# Mutating a minibinder against TagH

The target was the teichoic acids export ATP-binding protein TagH from *Flavonifractor plautii*.

Target sequence: MEPTGGSIERHGKIAALLELASGFDTELTVRENAYLRGAMLGYTRKFMDETYDSIIEFAELGRFQDRAFKQLSSGMKSRLAFSIASLVQPDILILDEVLSVGDGAFQKKSQEKILELLRGGVTTIFVSHSLGSVRSICNKVLWMEHGRQIAFGDTQHVTAVYERYLNKELSLEEAKQLFAEQDEAVG

Starting minibinder: QPPRSRRERIVEQVVRVLEEYSDDGARFVVIDPGDEDDEDASEDALKAFIRDLVDALEELRRRQ

Co-folded model of the target and the binder:
Amino acid sequence: MEPTGGSIERHGKIAALLELASGFDTELTVRENAYLRGAMLGYTRKFMDETYDSIIEFAELGRFQDRAFKQLSSGMKSRLAFSIASLVQPDILILDEVLSVGDGAFQKKSQEKILELLRGGVTTIFVSHSLGSVRSICNKVLWMEHGRQIAFGDTQHVTAVYERYLNKELSLEEAKQLFAEQDEAVG
Amino acid sequence: QPPRSRRERIVEQVVRVLEEYSDDGARFVVIDPGDEDDEDASEDALKAFIRDLVDALEELRRRQ
Repeated sequence: MEPTGGSIERHGKIAALLELASGFDTELTVRENAYLRGAMLGYTRKFMDETYDSIIEFAELGRFQDRAFKQLSSGMKSRLAFSIASLVQPDILILDEVLSVGDGAFQKKSQEKILELLRGGVTTIFVSHSLGSVRSICNKVLWMEHGRQIAFGDTQHVTAVYERYLNKELSLEEAKQLFAEQDEAVG
Repeated sequence: QPPRSRRERIVEQVVRVLEEYSDDGARFVVIDPGDEDDEDASEDALKAFIRDLVDALEELRRRQ
């Protein structure tokens, strides 16, 4: 299905952090992999030339630019993958349970970058059973159990009930009843 | 007509929710803790789920 006329039809970008590390060539250098990944994401060579130094600086990999990717630690690989992806402004962002990447100070740095993307209004889906730091940034919760919806609603309400369920203060049936009673509460 | 898997049902529900609430700035979490034994669900199973979700979302966006 080829575009016609003088335009290229573009699909929106969907970025999933768990898949960011796929597609690197372990025998290429860090530098070469950054450009390879940019091309795979649809960026022009000119954009990558303008952005490359920022990517490497953000990843804190300046000393490793010309080393083979396979020589990086797992933390360094994660930093590179995240740094390339974080300069993307996707239409939809998919995060797993972790809002940070890497270790030490980079975890804080990566978390701050994710929050910056979220403030930019990116539609975001967290795929998680943990409510740690995500409670403050999500506005809705879809609570599923065994593939069936238990609740969909405002984060504060659903997470409060869910936390009691996790702490064994409520059974799943008691939680369901609370949501049913809330729907029927007198206004 | 095999029964839909747990993963397929979650993906379908996420798509339905996004159709209803896909305004700018929508941010939500999907929680499905599963049974306590689901810690054996590998990183590969999570990747498969996310791949299925991405595929479903791309299909949804093409229809718009």

All structures and binding outcomes here came from computational prediction, and none was measured.

## Arg6 to Leu

Arg6, in the binder's first helix, packed against target His146. Leucine there was predicted to weaken binding. No reliable pose emerged, so the cause was uncertain, though this spot near target Arg148 may prefer a polar side chain.

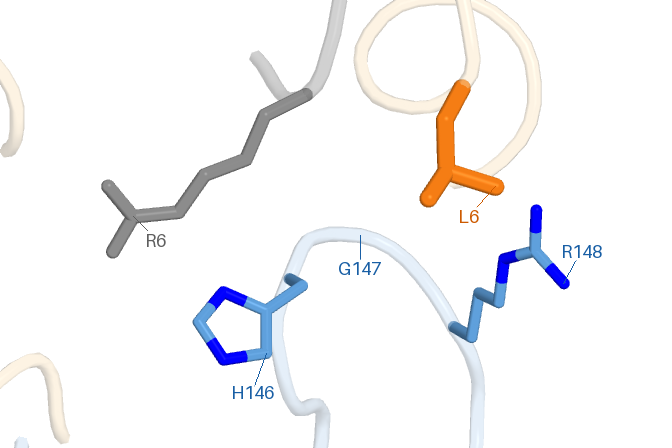
Arg6 to Leu, overlaid on the earlier pose near His146, Gly147 and Arg148, with the old side chain gray, the new one orange and target residues blue. Throughout, dashed lines are the polar contacts of just the one model drawn; the description keeps to bonds found in a majority of the models.

## Phe28 to Asn

Phe28, on the binder's strand, made backbone hydrogen bonds with target Thr124 and Phe126 and packed on Ile125 and Lys140. With asparagine, computed binding went down. The model could not place this candidate confidently; a small polar amide was probably a poor substitute for nonpolar packing.

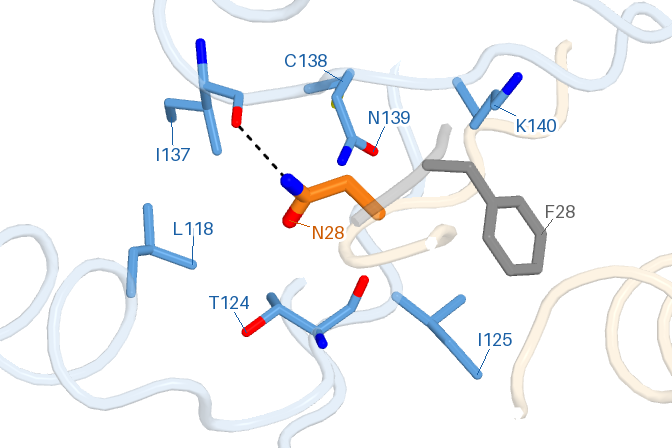
Phe28 to Asn, with target Thr124, Ile125 and Lys140.

## Leu57 to Gln

Leu57, in the second helix, rested on target Ile92. The mutation was predicted to impair binding. Glutamine reached target Ile14 and hydrogen-bonded to the Gly12 backbone, but binder Arg61 lost its salt bridge to target Asp91. The new bond apparently did not repay the lost contacts.

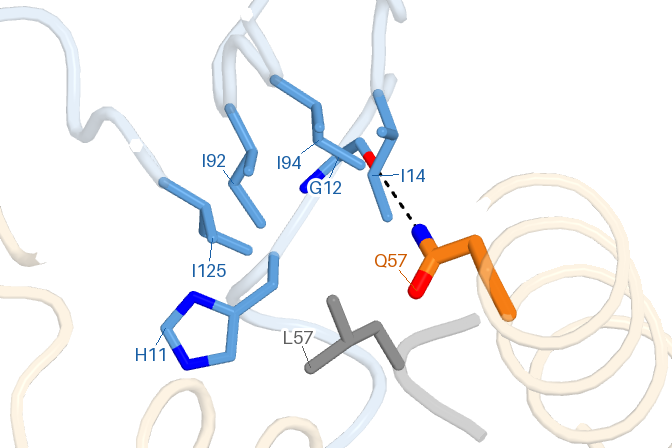
Leu57 to Gln, with target Gly12, Ile14 and Ile92.

## Val30 to Ile

The backbone of Val30 paired with target Phe126 and Ser128. Isoleucine left computed binding about the same and was not kept. It preserved the pairing and added packing on target Ile125, while binder Tyr21 lost target Phe152, perhaps an even trade.

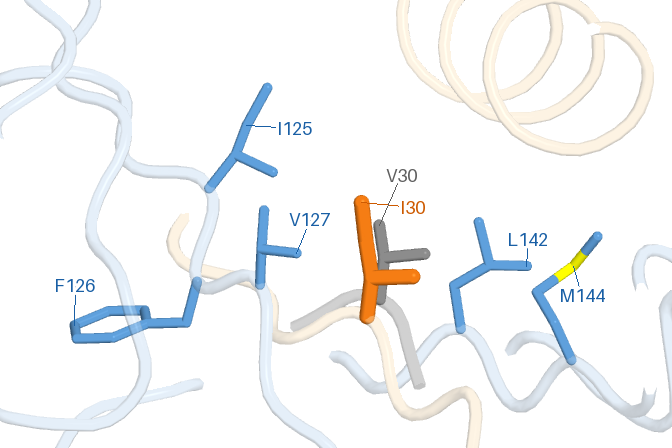
Val30 to Ile, with target Ile125 and Phe126.

## Val17 to Leu

Val17, in the first helix, touched target Leu142 and Phe152. This candidate was predicted to bind much like the running best, which stayed in place. Leucine met the same partners, suggesting that either aliphatic side chain served.

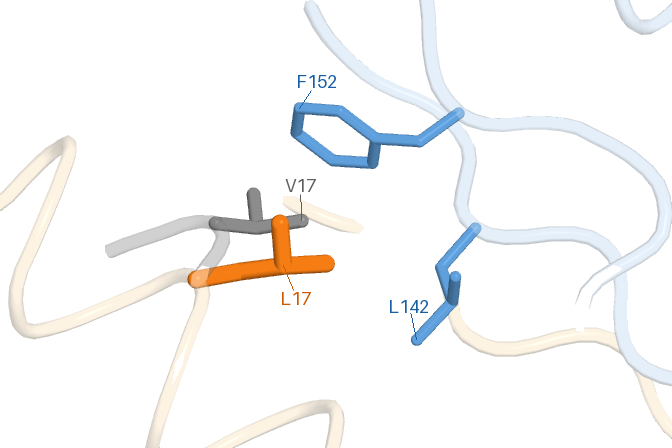
Val17 to Leu, with target Leu142 and Phe152.

## Arg62 to Glu

Arg62, near the end of the second helix, had no lasting contact with the target. Reversing its charge made little difference to predicted binding and was not adopted. Glutamate found no steady partner either, which likely explained the indifference.

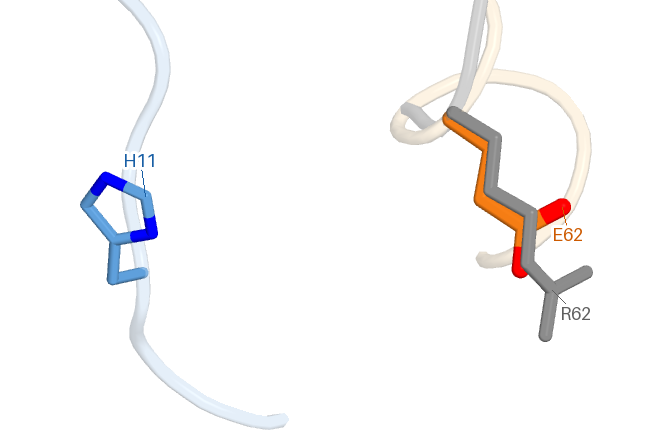
Arg62 to Glu, with target His11.

## Arg9 to Phe

From the first helix, Arg9 hydrogen-bonded to the backbone of target His146 and Gly147, close to the like charge of Arg148. Phenylalanine was predicted to diminish binding sharply. The pose became uncertain, plausibly because an aromatic ring could offer no hydrogen bond donor to that loop.

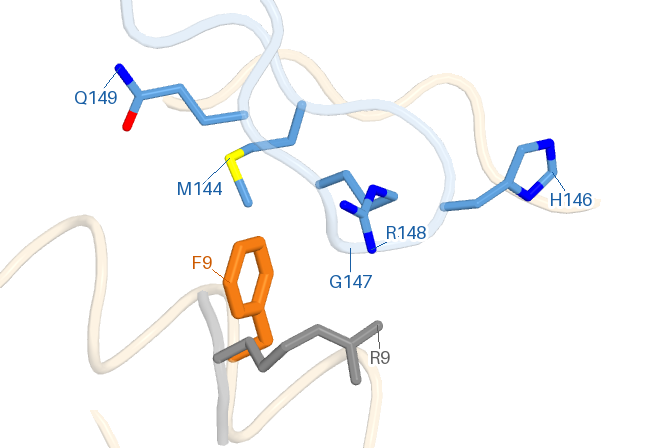
Arg9 to Phe, with target His146, Gly147 and Arg148.

## Leu53 to Tyr

Leu53, in the second helix, packed on target Ile94. Computed binding fell with tyrosine. There was no dependable pose to inspect, but the bulky ring and its hydroxyl may have fitted poorly against this aliphatic surface.

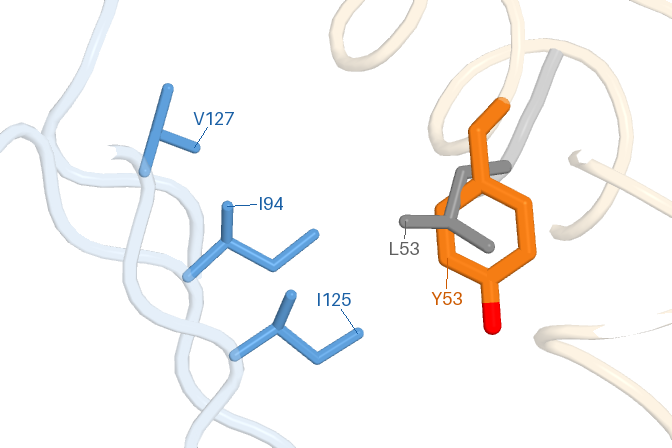
Leu53 to Tyr, with target Ile94, Ile125 and Val127.

## Phe28 to Leu

The next candidate returned to Phe28, whose ring lay against target Ile125 and Lys140. Leucine was predicted to strengthen binding, and this became the running best. It kept the backbone pairing and Lys140, and exchanged Ile125 for target Val141, Leu142 and Phe152. Neighboring binder Arg27 gained packing on target Ile137, Cys138 and Asn139. Taken with the asparagine result, this suggested that the site needed a hydrophobic residue and accommodated leucine better than a rigid ring.

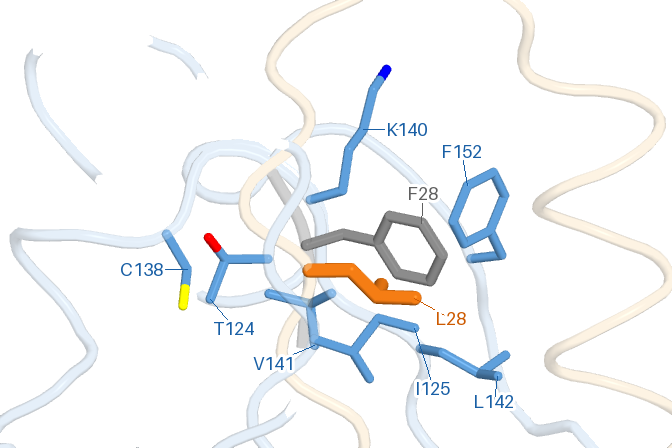
Phe28 to Leu, with target Ile125, Lys140, Val141, Leu142 and Phe152.

## Arg6 to Glu

On the Leu28 background, Arg6, which touched target His146, was changed to glutamate. Computed binding went up, and the mutation was carried forward. Glu6 lay against target Arg148, and binder Ile10 gained target Leu142 and Gln149, although binder Arg9 lost its hydrogen bonds to the loop. Charge complementarity with Arg148, which neither arginine nor leucine could provide, was the likely reason.

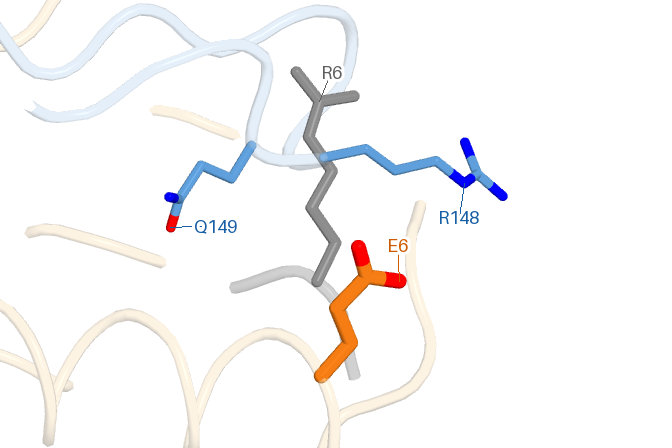
Arg6 to Glu, with the old binder overlaid on the new pose beside target Arg148 and Gln149.

## Arg61 to Leu

In the running best, Arg61 of the second helix only grazed target Lys13, Asp91 and Ile92. Predicted binding was essentially unchanged with leucine, so arginine stayed. Leu61 packed on target Gly12, Lys13, Ile14 and Ile92, and the contacts did not explain why this brought no gain.

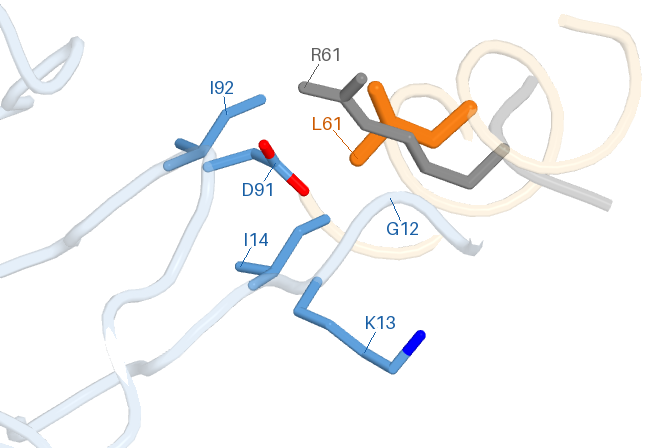
Arg61 to Leu, with target Lys13, Ile14, Asp91 and Ile92.

## Phe49 to Leu

Phe49, in the second helix, by now packed on target Leu142 and Met144. Shrinking it to leucine was predicted to weaken binding. Leu49 touched target Val127 instead, and binder Ile10 shifted from target Leu142 and Gln149 to Met144. The larger ring was probably needed to reach across this hydrophobic patch.

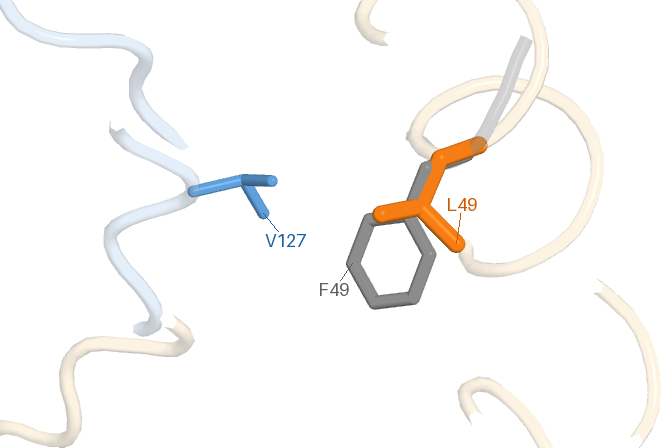
Phe49 to Leu, with the old binder overlaid on the new pose beside target Val127.

## Pro33 to Thr

Pro33, in the loop after the strand, sat against target Glu145. With threonine, computed binding dropped steeply. Yet Thr33 hydrogen-bonded to target Trp143, Met144 and Glu145 and packed on Tyr162 and Tyr165, while binder Asp32 lost a backbone hydrogen bond to target His129. The contacts hardly accounted for so large a drop; proline may have been holding the loop in shape.

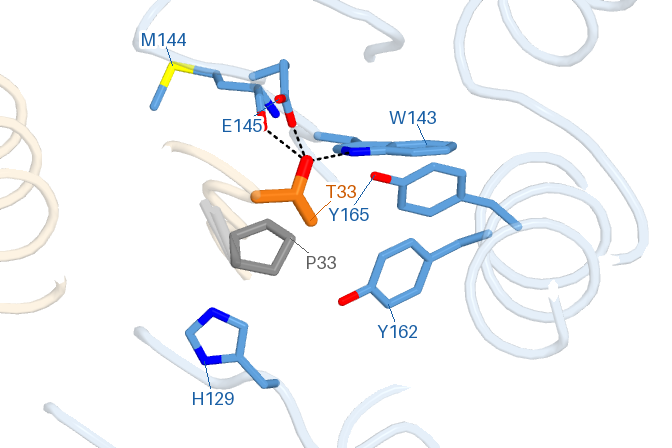
Pro33 to Thr, with target Trp143, Met144, Glu145 and Tyr162.

## Ile31 to His

Ile31, at the end of the strand, packed among target Ser128, Ser130, Leu131, Trp143 and Tyr162, its backbone paired with Leu142 and Met144. Histidine was predicted to impair binding severely. It kept the pairing and added hydrogen bonds to Tyr162 and the Leu131 backbone. Burying a polar imidazole against these nonpolar side chains presumably cost more than the bonds returned.

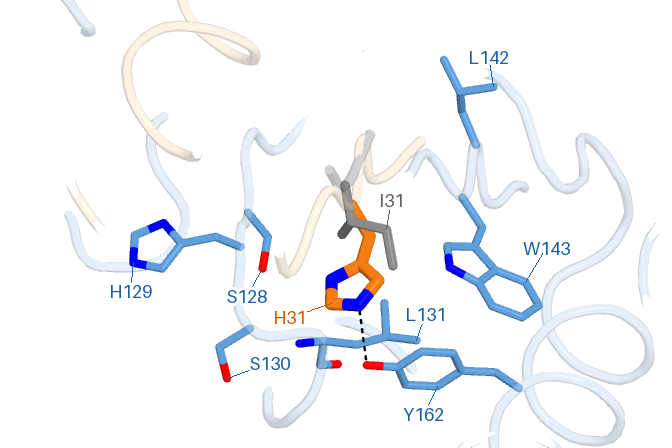
Ile31 to His, with target Leu131, Trp143 and Tyr162.

## Val29 to Ala

Val29, in mid-strand, packed on target Phe126, Leu131, Val134, Cys138 and Val141. Alanine was predicted to boost binding and joined the running best. It retained Val134, Cys138, Val141 and the backbone bonds to target Lys140 and Leu142. Binder Arg27 gained target Thr124, and binder Ile31 traded target Leu131 for Val141. The smaller side chain may have relieved crowding and let the strand settle.

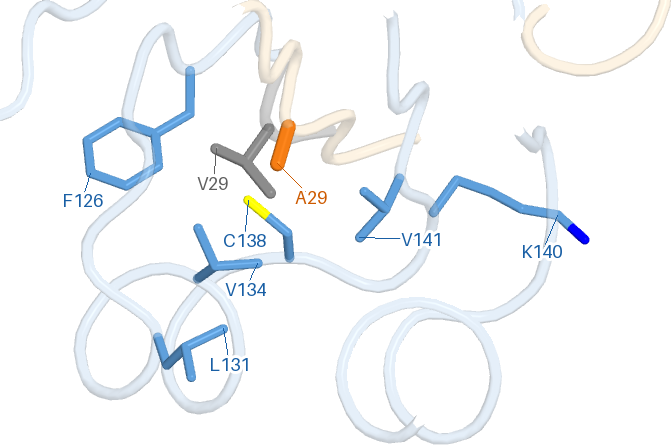
Val29 to Ala, with target Phe126, Val134, Cys138 and Val141.

## Leu46 to Arg

Leu46, in the second helix, lay on target Val127. Arginine lowered computed binding and was not kept. It reached target Asp96 while still touching Val127, but the pose shifted: binder Arg9 regained its loop hydrogen bonds, while binder Ile10 lost target Leu142 and Gln149. The long, charged side chain seemed to disturb packing well beyond its own site.

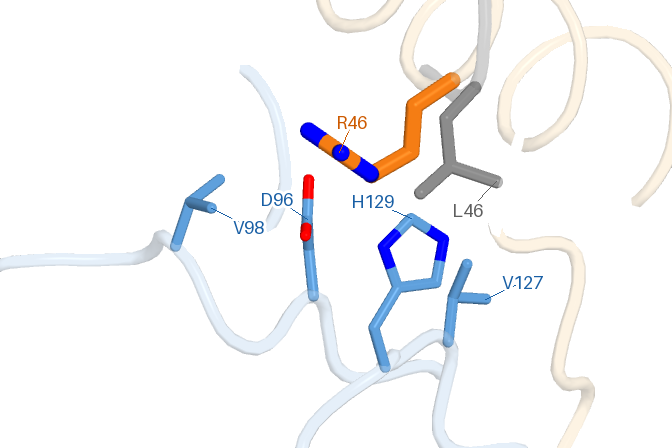
Leu46 to Arg, with the old binder overlaid on the new pose beside target Asp96 and Val127.

## The final design

The best design combined Phe28 to Leu, Arg6 to Glu and Val29 to Ala. It was predicted to bind far more strongly than the starting design, with a confidently modelled interface.

Final sequence: QPPRSERERIVEQVVRVLEEYSDDGARLAVIDPGDEDDEDASEDALKAFIRDLVDALEELRRRQ

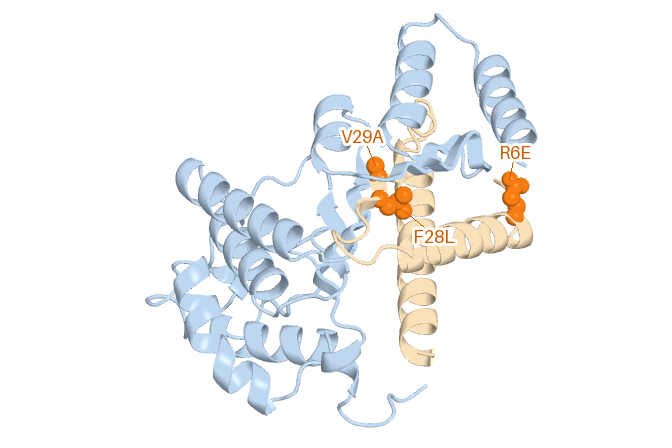
The final complex, with the target pale blue, the binder pale orange and the mutated side chains as orange spheres.

## What TagH wants from a binder

The predictions favored a binder strand, residues 27 to 31, hydrogen-bonded through its backbone to target Thr124 to Ser128 on one side and Asn139 to Met144 on the other. Along it they preferred leucine at 28, a small alanine at 29 and isoleucine at 31, followed by proline at 33. Position 30 accepted valine or isoleucine.

In the first helix, they favored glutamate at 6, which formed a salt bridge with target Arg148 in the final model, and valine or leucine at 17 against target Phe152. In the second, they favored a hydrophobic face: Phe49 on target Leu142 and Met144, and leucines at 46, 53 and 57 on target Val127, Ile125 and Ile92. Positions 61 and 62 tolerated the changes tried.

The models argued against polar residues at the packed positions 28, 31, 46 and 57, against leucine at 6 or 49, and against an aromatic ring at 9 or 53. Extra hydrogen bonds at 31, 33 and 57 all came with weaker predicted binding, so a side chain's fit appeared to matter more than the bonds it added.